# Reading a minibinder's interface with a Pseudomonas protein

The target is a Pseudomonas protein of the antibiotic biosynthesis monooxygenase family.

Target sequence: MHINAINTLEVRFAEEPDDSFEQRLAVYRERFEAEQGCVGFSVSRSQLEPHLWLLTGHWANAAQMTEHFHTEGMTELVRELVEYQASVNFASFSKVITED

The starting design is a 94-residue minibinder: MSLSDVPIYGDDNIAFVVQEGDNVYIFFFYKDKKDPKKIRKKTFKMSVEEFKSLVEEAKRNGKAEFKAGDDAVVFRFDKKNNRIVLRLVRRRSQ

Predicted structure:
């Protein structure tokens, strides 16, 4: 599958999350990667700002990315992040250079 | 094909904006008033043309509003930071 849509969540934690929360994020990542049209979903930490994390979804198309946001999975994840007093910034991206 | 010539951010709510074809969806995630541990979602759908018109109106007038039933999205132009800030307004009979 080609990637034609990308969503990001910039997450800034007030305090570095513990191992328990990291394990829960891993469960969300696996769940999201199983969704139709998900090419990959990654959880990354900034190399220069350790409280800044980036969650990235790579989707086959915008419709499948949008459908992801209609489900309750993202709502559940946001709830977890708010409980950790994280600030969250969402962004969406479309492909500029396309390949077949 | 950018939806806006200035950055767009959420205000007190976490907002996600996505273009799908000729439609723009805005997803707001907000704390429930009765139970702040509960997160709710409100979704708005509008055309790309409507979205761009609201951005231009906000830039011109300082703000613009998209109403859907008892709820609305306020597009506020933050002149100091040259950006649009989106806010969910939920007008209930309560």
């Amino acid at each position: 599958m080609h990637i034609n849509a990308i969503n990001t969540l910039e997450v800034r934690f007030a305090e570095e999350p513990d191992d328990s929360f990291e394990q829960r994020l891993a469960v969300y990542r696996e769940r999201f990667e199983a969704e139709q049209g998900c090419v990959g979903f990654s959880v990354s930490r900034s190399q220069l700002e350790p409280h800044l994390w980036l969650l990235t979804g790579h989707w086959a198309n915008a419709a499948q990315m949008t459908e992801h946001f209609h489900t309750e999975g993202m709502t559940e994840l946001v709830r977890e992040l708010v409980e950790y007093q994280a600030s969250v910034n969402f962004a969406s991206f479309s492909k500029v250079i396309t390949e077949d | 094909m950018s939806l806006s010539d200035v950055p767009i951010y959420g205000d007190d709510n976490i907002a996600f904006v996505v273009q799908e074809g000729d439609n723009v969806y805005i997803f707001f995630f907000y704390k429930d008033k009765k139970d702040p541990k509960k997160i709710r979602k409100k979704t708005f759908k509008m055309s790309v043309e409507e979205f761009k018109s609201l951005v231009e109106e906000a830039k011109r007038n300082g703000k613009a509003e998209f109403k859907a039933g008892d709820d609305a999205v306020v597009f506020r132009f933050d002149k100091k930071n040259n950006r649009i800030v989106l806010r969910l307004v939920r007008r209930r009979s309560q």

The target's site combines a helical stretch, from A62 to V82, with a strand carrying V88, F90 and S92. The binder faces it with its second, third and fourth strands.

All structures and outcomes here are computational predictions, not measurements. Each trial mutates the parent, the best design so far, and is compared with it.

## Trial 1: E20→K

Is E20→K good or bad for binding?

Result: Very bad, the prediction says.

In the parent, E20 on the binder's second strand rests against the target's A62 and A63. With lysine there is no reliable pose. This end of the site may tolerate a positive charge poorly.

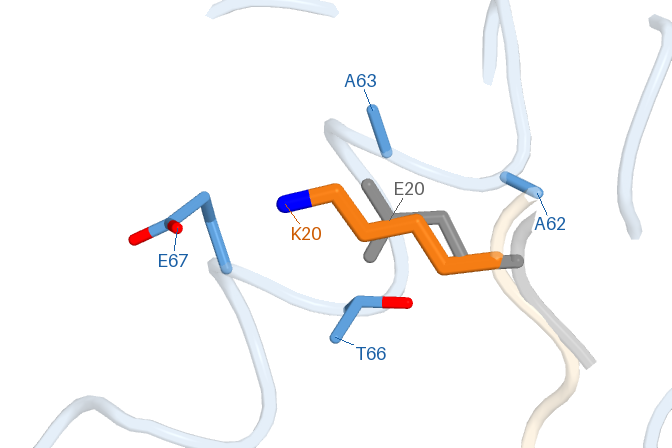
E20→K beside the target's A62, A63, T66 and E67, with the old side chain gray, the new one orange and target residues blue. Throughout, dashed lines are the polar contacts of just the one model drawn; some don't hold up in repeat predictions, and the text doesn't count them.

## Trial 2: F29→D

How does F29→D affect the bound state?

Result: The modelled bound state is greatly destabilised.

F29, on the binder's third strand, sits against the target's F69, M74, T75, V78 and F90. The aspartate variant cannot be placed with confidence, probably because a small, charged group is costly to bury in this largely nonpolar patch.

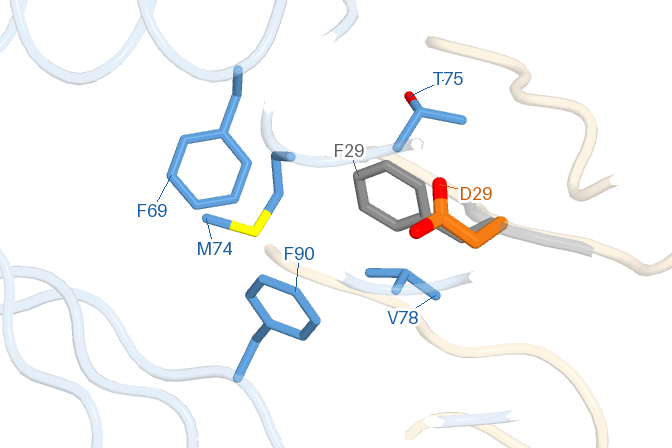
F29→D laid onto the parent's pose, with the target's F69, M74, T75, V78 and F90.

## Trial 3: F29→Y

Is there any binding benefit from F29→Y?

Result: No predicted benefit and no harm, so the parent stays.

Tyrosine keeps the target's M74, T75, V78 and F90 but loses F69, while the binder's F16 and V18 shed some packing. Retaining an aromatic ring seems to preserve what matters.

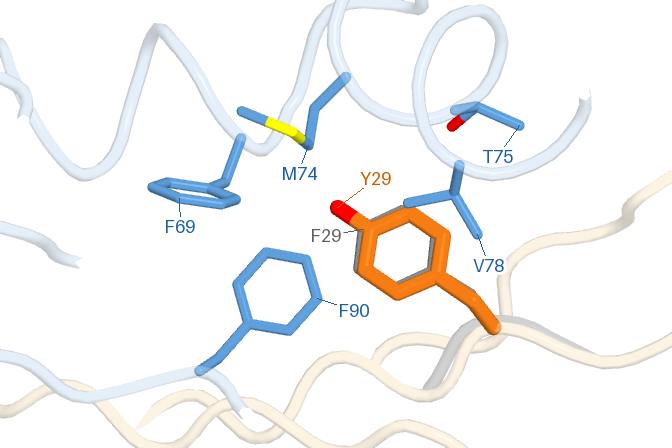
F29→Y with the target's F69, M74, T75, V78 and F90.

## Trial 4: K41→Y

What consequence does K41→Y have for binding?

Result: Predicted binding becomes much weaker.

From the binder's fourth strand, K41 hydrogen-bonds to the backbone of the target's F69, H70 and T71, where a helix ends. Tyrosine leaves no dependable pose. Its bulky ring may not fit where the flexible lysine does.

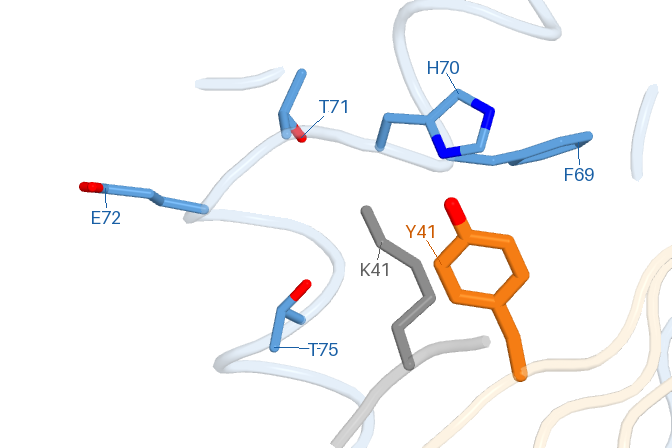
K41→Y with the target's F69, H70, T71, E72 and T75.

## Trial 5: Y25→I, F29→I and I39→V

Do Y25→I, F29→I and I39→V compromise recognition of the target?

Result: Yes, modelled recognition is compromised.

In the parent, Y25 on the third strand meets the target's T66 and H70, F29 fills the nonpolar patch, and I39 on the fourth strand covers T75, V78, R79 and V82. Every replacement is smaller, so packing plausibly suffers, but the pose is uncertain and no single mutation can be blamed.

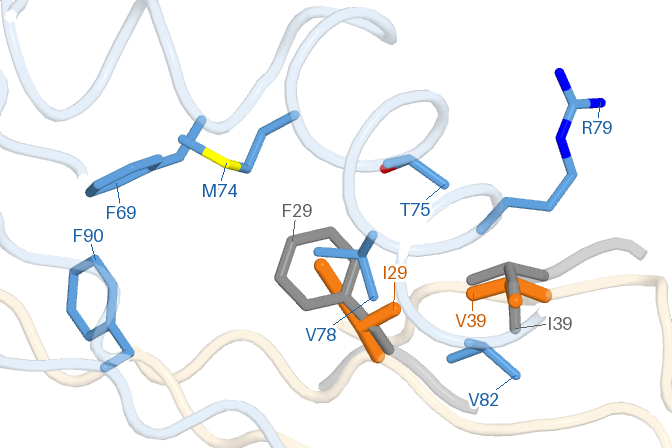
F29→I and I39→V with the target's F69, M74, T75, V78, R79, V82 and F90.

## Trial 6: F16→G, V17→Q and F29→R

Would you expect F16→G, V17→Q and F29→R to push affinity up or down?

Result: Far down, as computed.

On the parent's second strand, F16 touches the target's N7, F69, F90, A91 and S92, and V17 makes a backbone hydrogen bond to S92. No convincing pose survives. Glycine may loosen the strand and arginine may bring charge into the nonpolar patch, but the effects cannot be separated.

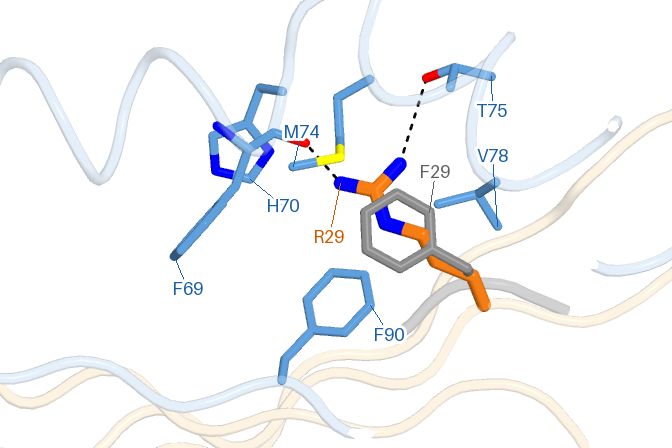
F29→R with the target's F69, H70, M74, T75, V78 and F90.

## Trial 7: E20→I, F27→Y and K37→E

Are E20→I, F27→Y and K37→E good or bad for binding?

Result: Very bad, by prediction.

The parent's E20 lies against the target's A62 and A63. Its third-strand F27 meets T66, F69 and H70, and its loop residue K37 grazes R79 and E83. The variant has no trustworthy pose. Losing the carboxylate at 20 or adding a hydroxyl at 27 could be responsible, though neither is isolated.

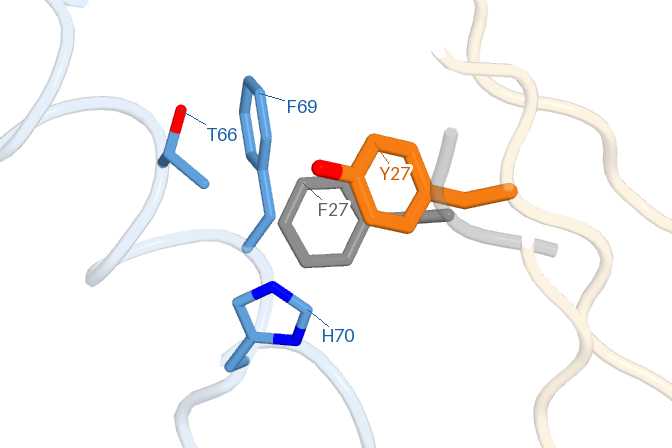
F27→Y with the target's T66, F69 and H70.

## Trial 8: Y9→K

How would you characterise the impact of Y9→K on the bound state?

Result: The modelled bound state is stabilised, and this variant becomes the parent.

Y9, on the binder's first strand, has no lasting target contact, and lysine only brushes the target's N89. Nearby packing shifts: the binder's F16 trades N7 and A91 for L9 and M74, V18 gains F69, and I14 loses F90. These contacts do not clearly explain the gain.

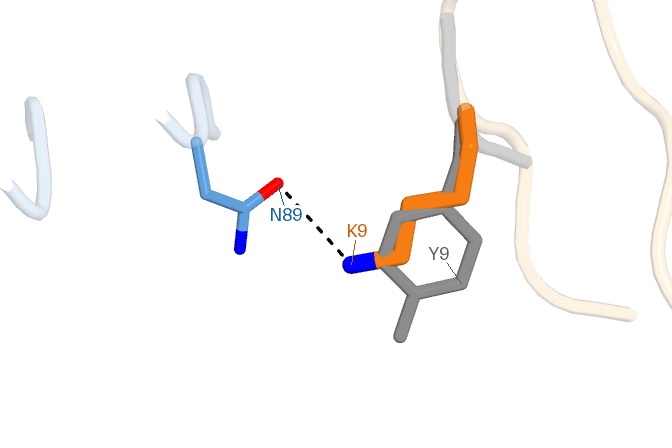
Y9→K beside the target's N89.

## Trial 9: D12→G, I14→Y and F29→W

Is there any binding benefit from D12→G, I14→Y and F29→W?

Result: Yes, a predicted benefit, and all three are carried forward.

On the second strand, I14 packs only against the target's V88. Tyrosine also reaches V78, V82 and F90 and hydrogen-bonds to the backbone of A86. Tryptophan at 29 keeps M74, T75 and V78, adds F69 and F90, and hydrogen-bonds to T75. Loop position 12 stays clear of the target, while the binder's F16 returns to N7, A91 and S92.

Large rings with polar groups seem to suit this surface, combining packing with hydrogen bonds, but the credit belongs to the set.

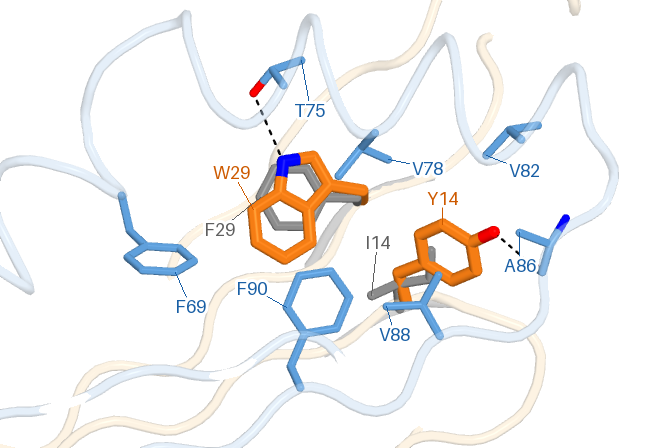
F29→W and I14→Y with the target's F69, T75, V78, V82, A86, V88 and F90.

## Trial 10: F16→A

What does F16→A do to binding?

Result: Predicted binding becomes stronger, making this the new parent.

Alanine keeps the target's F69 and F90 but gives up N7, A91 and S92. The binder's V18 moves from S92 to F69, E20 gains a hydrogen bond to T66, and K41 loses its bond to T71. With larger rings now at 14 and 29, a small side chain may let the binder settle more comfortably.

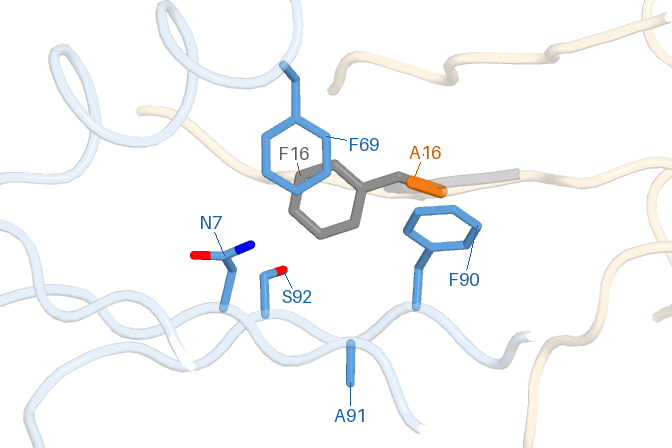
F16→A with the target's N7, F69, F90, A91 and S92.

## Trial 11: Y14→P, N23→D and K41→P

Do Y14→P, N23→D and K41→P compromise recognition?

Result: No, predicted recognition is about the same, and the parent stays.

Proline at 14 keeps the target's V78 and F90 but loses L81, V82, V88 and the bond to A86. Proline at 41 gives up the bonds to F69 and H70 and just skims T75. Position 23, on the third strand, remains out of contact. The contacts do not explain why these losses cost so little.

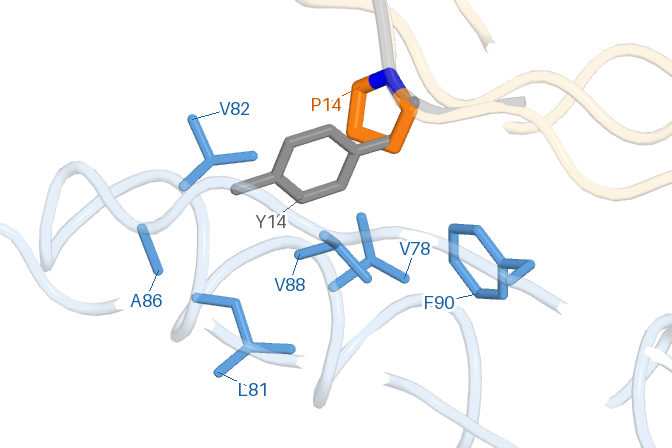
Y14→P with the target's V78, L81, V82, A86, V88 and F90.

## Trial 12: R92→A

In your view, does R92→A push affinity up or down?

Result: Neither direction in the model, so it is not kept.

The binder's position 92 lies in a loop near the chain's end, where neither side chain holds a target contact.

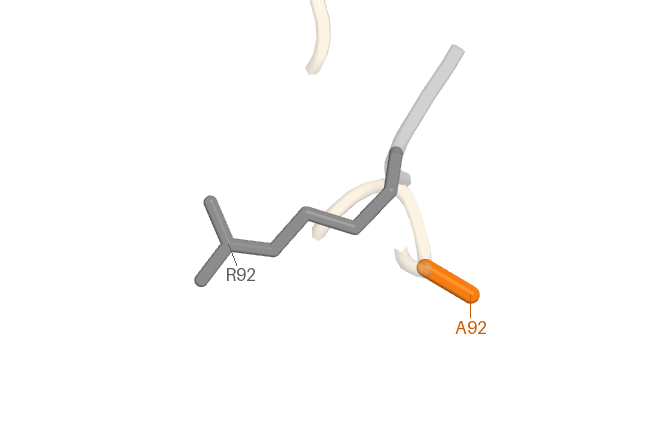
R92→A, with no target residue close enough to draw.

## Trial 13: E20→F

Is E20→F good or bad for binding?

Result: Bad, according to the prediction.

Phenylalanine still touches the target's A62 and A63 but cannot make glutamate's hydrogen bond to T66. New packing between the binder's K31 and the target's V82 does not compensate. Together with the lysine result, this suggests that glutamate's acidic, hydrogen-bond-accepting tip suits the spot.

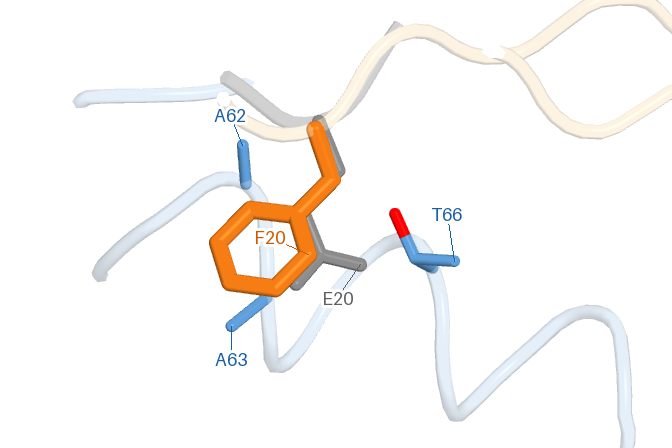
E20→F with the target's A62, A63 and T66.

## Trial 14: Y14→I, V17→G and F27→Y

What happens to the bound state with Y14→I, V17→G and F27→Y?

Result: It is strongly destabilised in the model.

Isoleucine keeps the target's V88 and F90 but loses V78, L81, V82 and the bond to A86. Glycine preserves the backbone bond to S92, though it may make the strand floppier. Tyrosine at 27 retains F69 and H70 and adds a hydrogen bond to H70. Elsewhere, the binder's K9 bonds to N89 while E20 releases T66. New hydrogen bonds evidently do not guarantee a gain, and the blame cannot be divided.

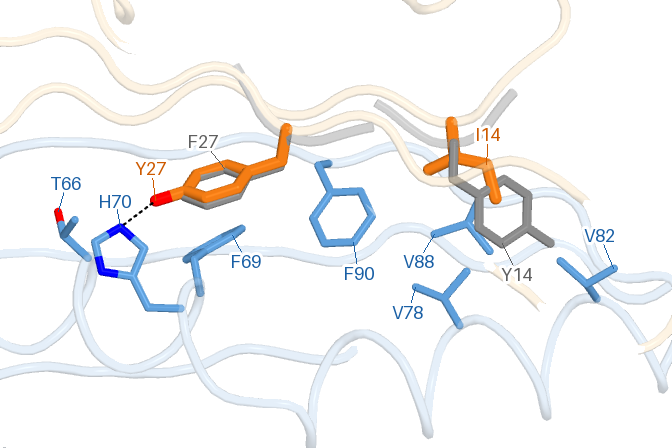
Y14→I and F27→Y with the target's T66, F69, H70, V78, V82, V88 and F90.

## Trial 15: Y14→S

Does Y14→S bring any binding benefit?

Result: None. It is a predicted liability.

Serine barely reaches the target's V88 and F90, giving up tyrosine's broad packing and its bond to A86. The binder's E20 also loses its bond to T66. Since the proline variant still packed against V78 and F90 and held level, nonpolar contact probably matters more here than the hydrogen bond.

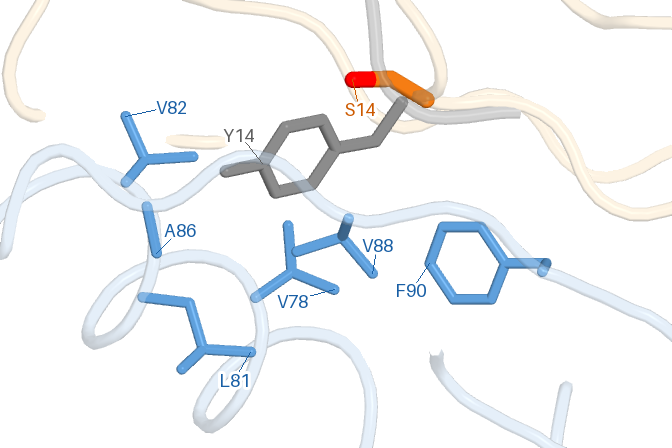
Y14→S with the target's V78, L81, V82, A86, V88 and F90.

## Trial 16: E65→V

What consequence does E65→V have for binding?

Result: Predicted binding is essentially unchanged, and the parent stays.

On the binder's fifth strand, neither glutamate nor valine engages the target.

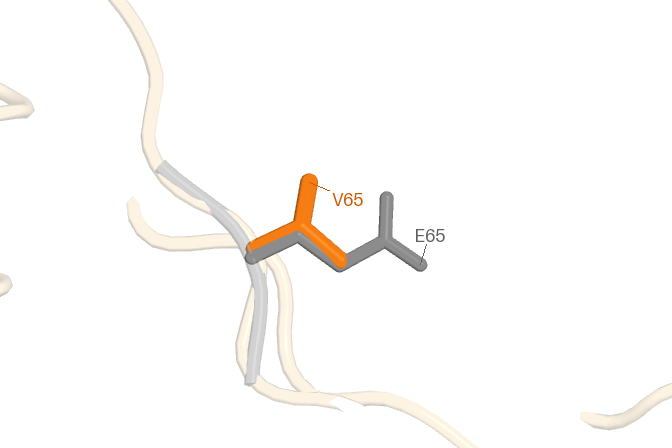
E65→V, with no target residue near enough to show.

## Trial 17: K38→E

Does K38→E compromise recognition?

Result: No, modelled recognition is about the same, and the mutation is not kept.

The binder's loop residue K38 has no stable target contact. Glutamate grazes the target's R79, apparently too lightly for the opposite charges to help.

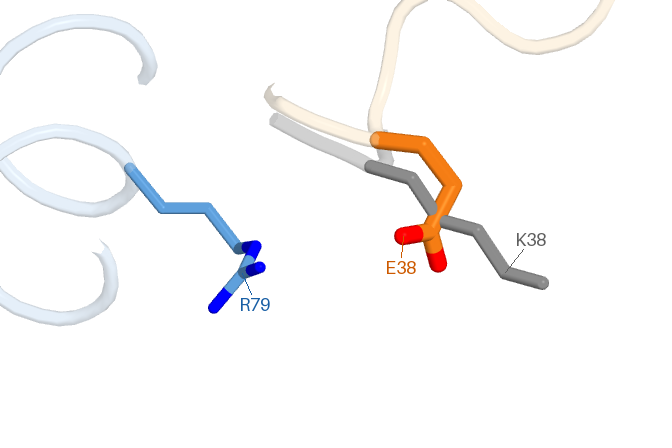
K38→E beside the target's R79.

## What this target wants from a binder

The best design comes from trial 10. It carries Y9→K, D12→G, I14→Y, F16→A and F29→W, and is predicted to bind far better than the start, with a confidently modelled interface.

Final sequence: MSLSDVPIKGDGNYAAVVQEGDNVYIFFWYKDKKDPKKIRKKTFKMSVEEFKSLVEEAKRNGKAEFKAGDDAVVFRFDKKNNRIVLRLVRRRSQ

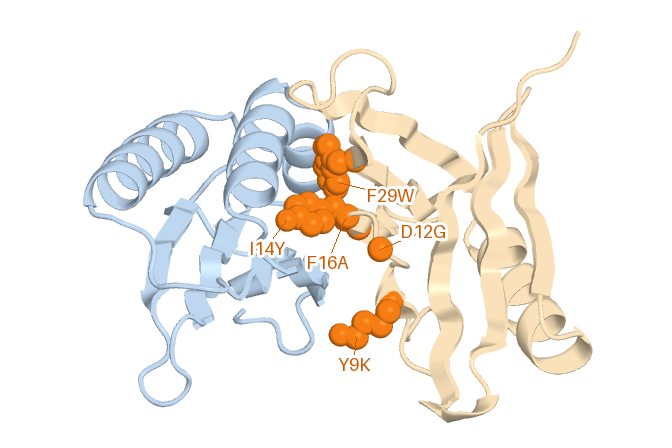
The final complex, with the target pale blue, the binder pale orange and side chains that differ from the start as orange spheres.

The predictions favor aromatic rings over the target's nonpolar patch: binder W29 against M74, T75, V78 and F90, and Y14 against V78, L81, V82, V88 and F90. Alongside these, they prefer alanine to phenylalanine at binder position 16, and they favor lysine at 9 for unclear reasons.

They also favor keeping binder E20 by the target's A62, A63 and T66. The rest of the modelled interface retains the binder's V18, Y25 and F27 around T66, F69 and H70, I39 along T75, R79 and V82, K41 at the helix end, and V17's backbone bond to S92.

In the binder, the predictions argue against aspartate at 29, serine at 14, lysine or phenylalanine at 20, and tyrosine at 41. Arginine or isoleucine at 29, tyrosine at 27 and glycine in the second strand are suspect, but appear only in combinations. The mutations tried at peripheral positions 38, 65 and 92 make little predicted difference.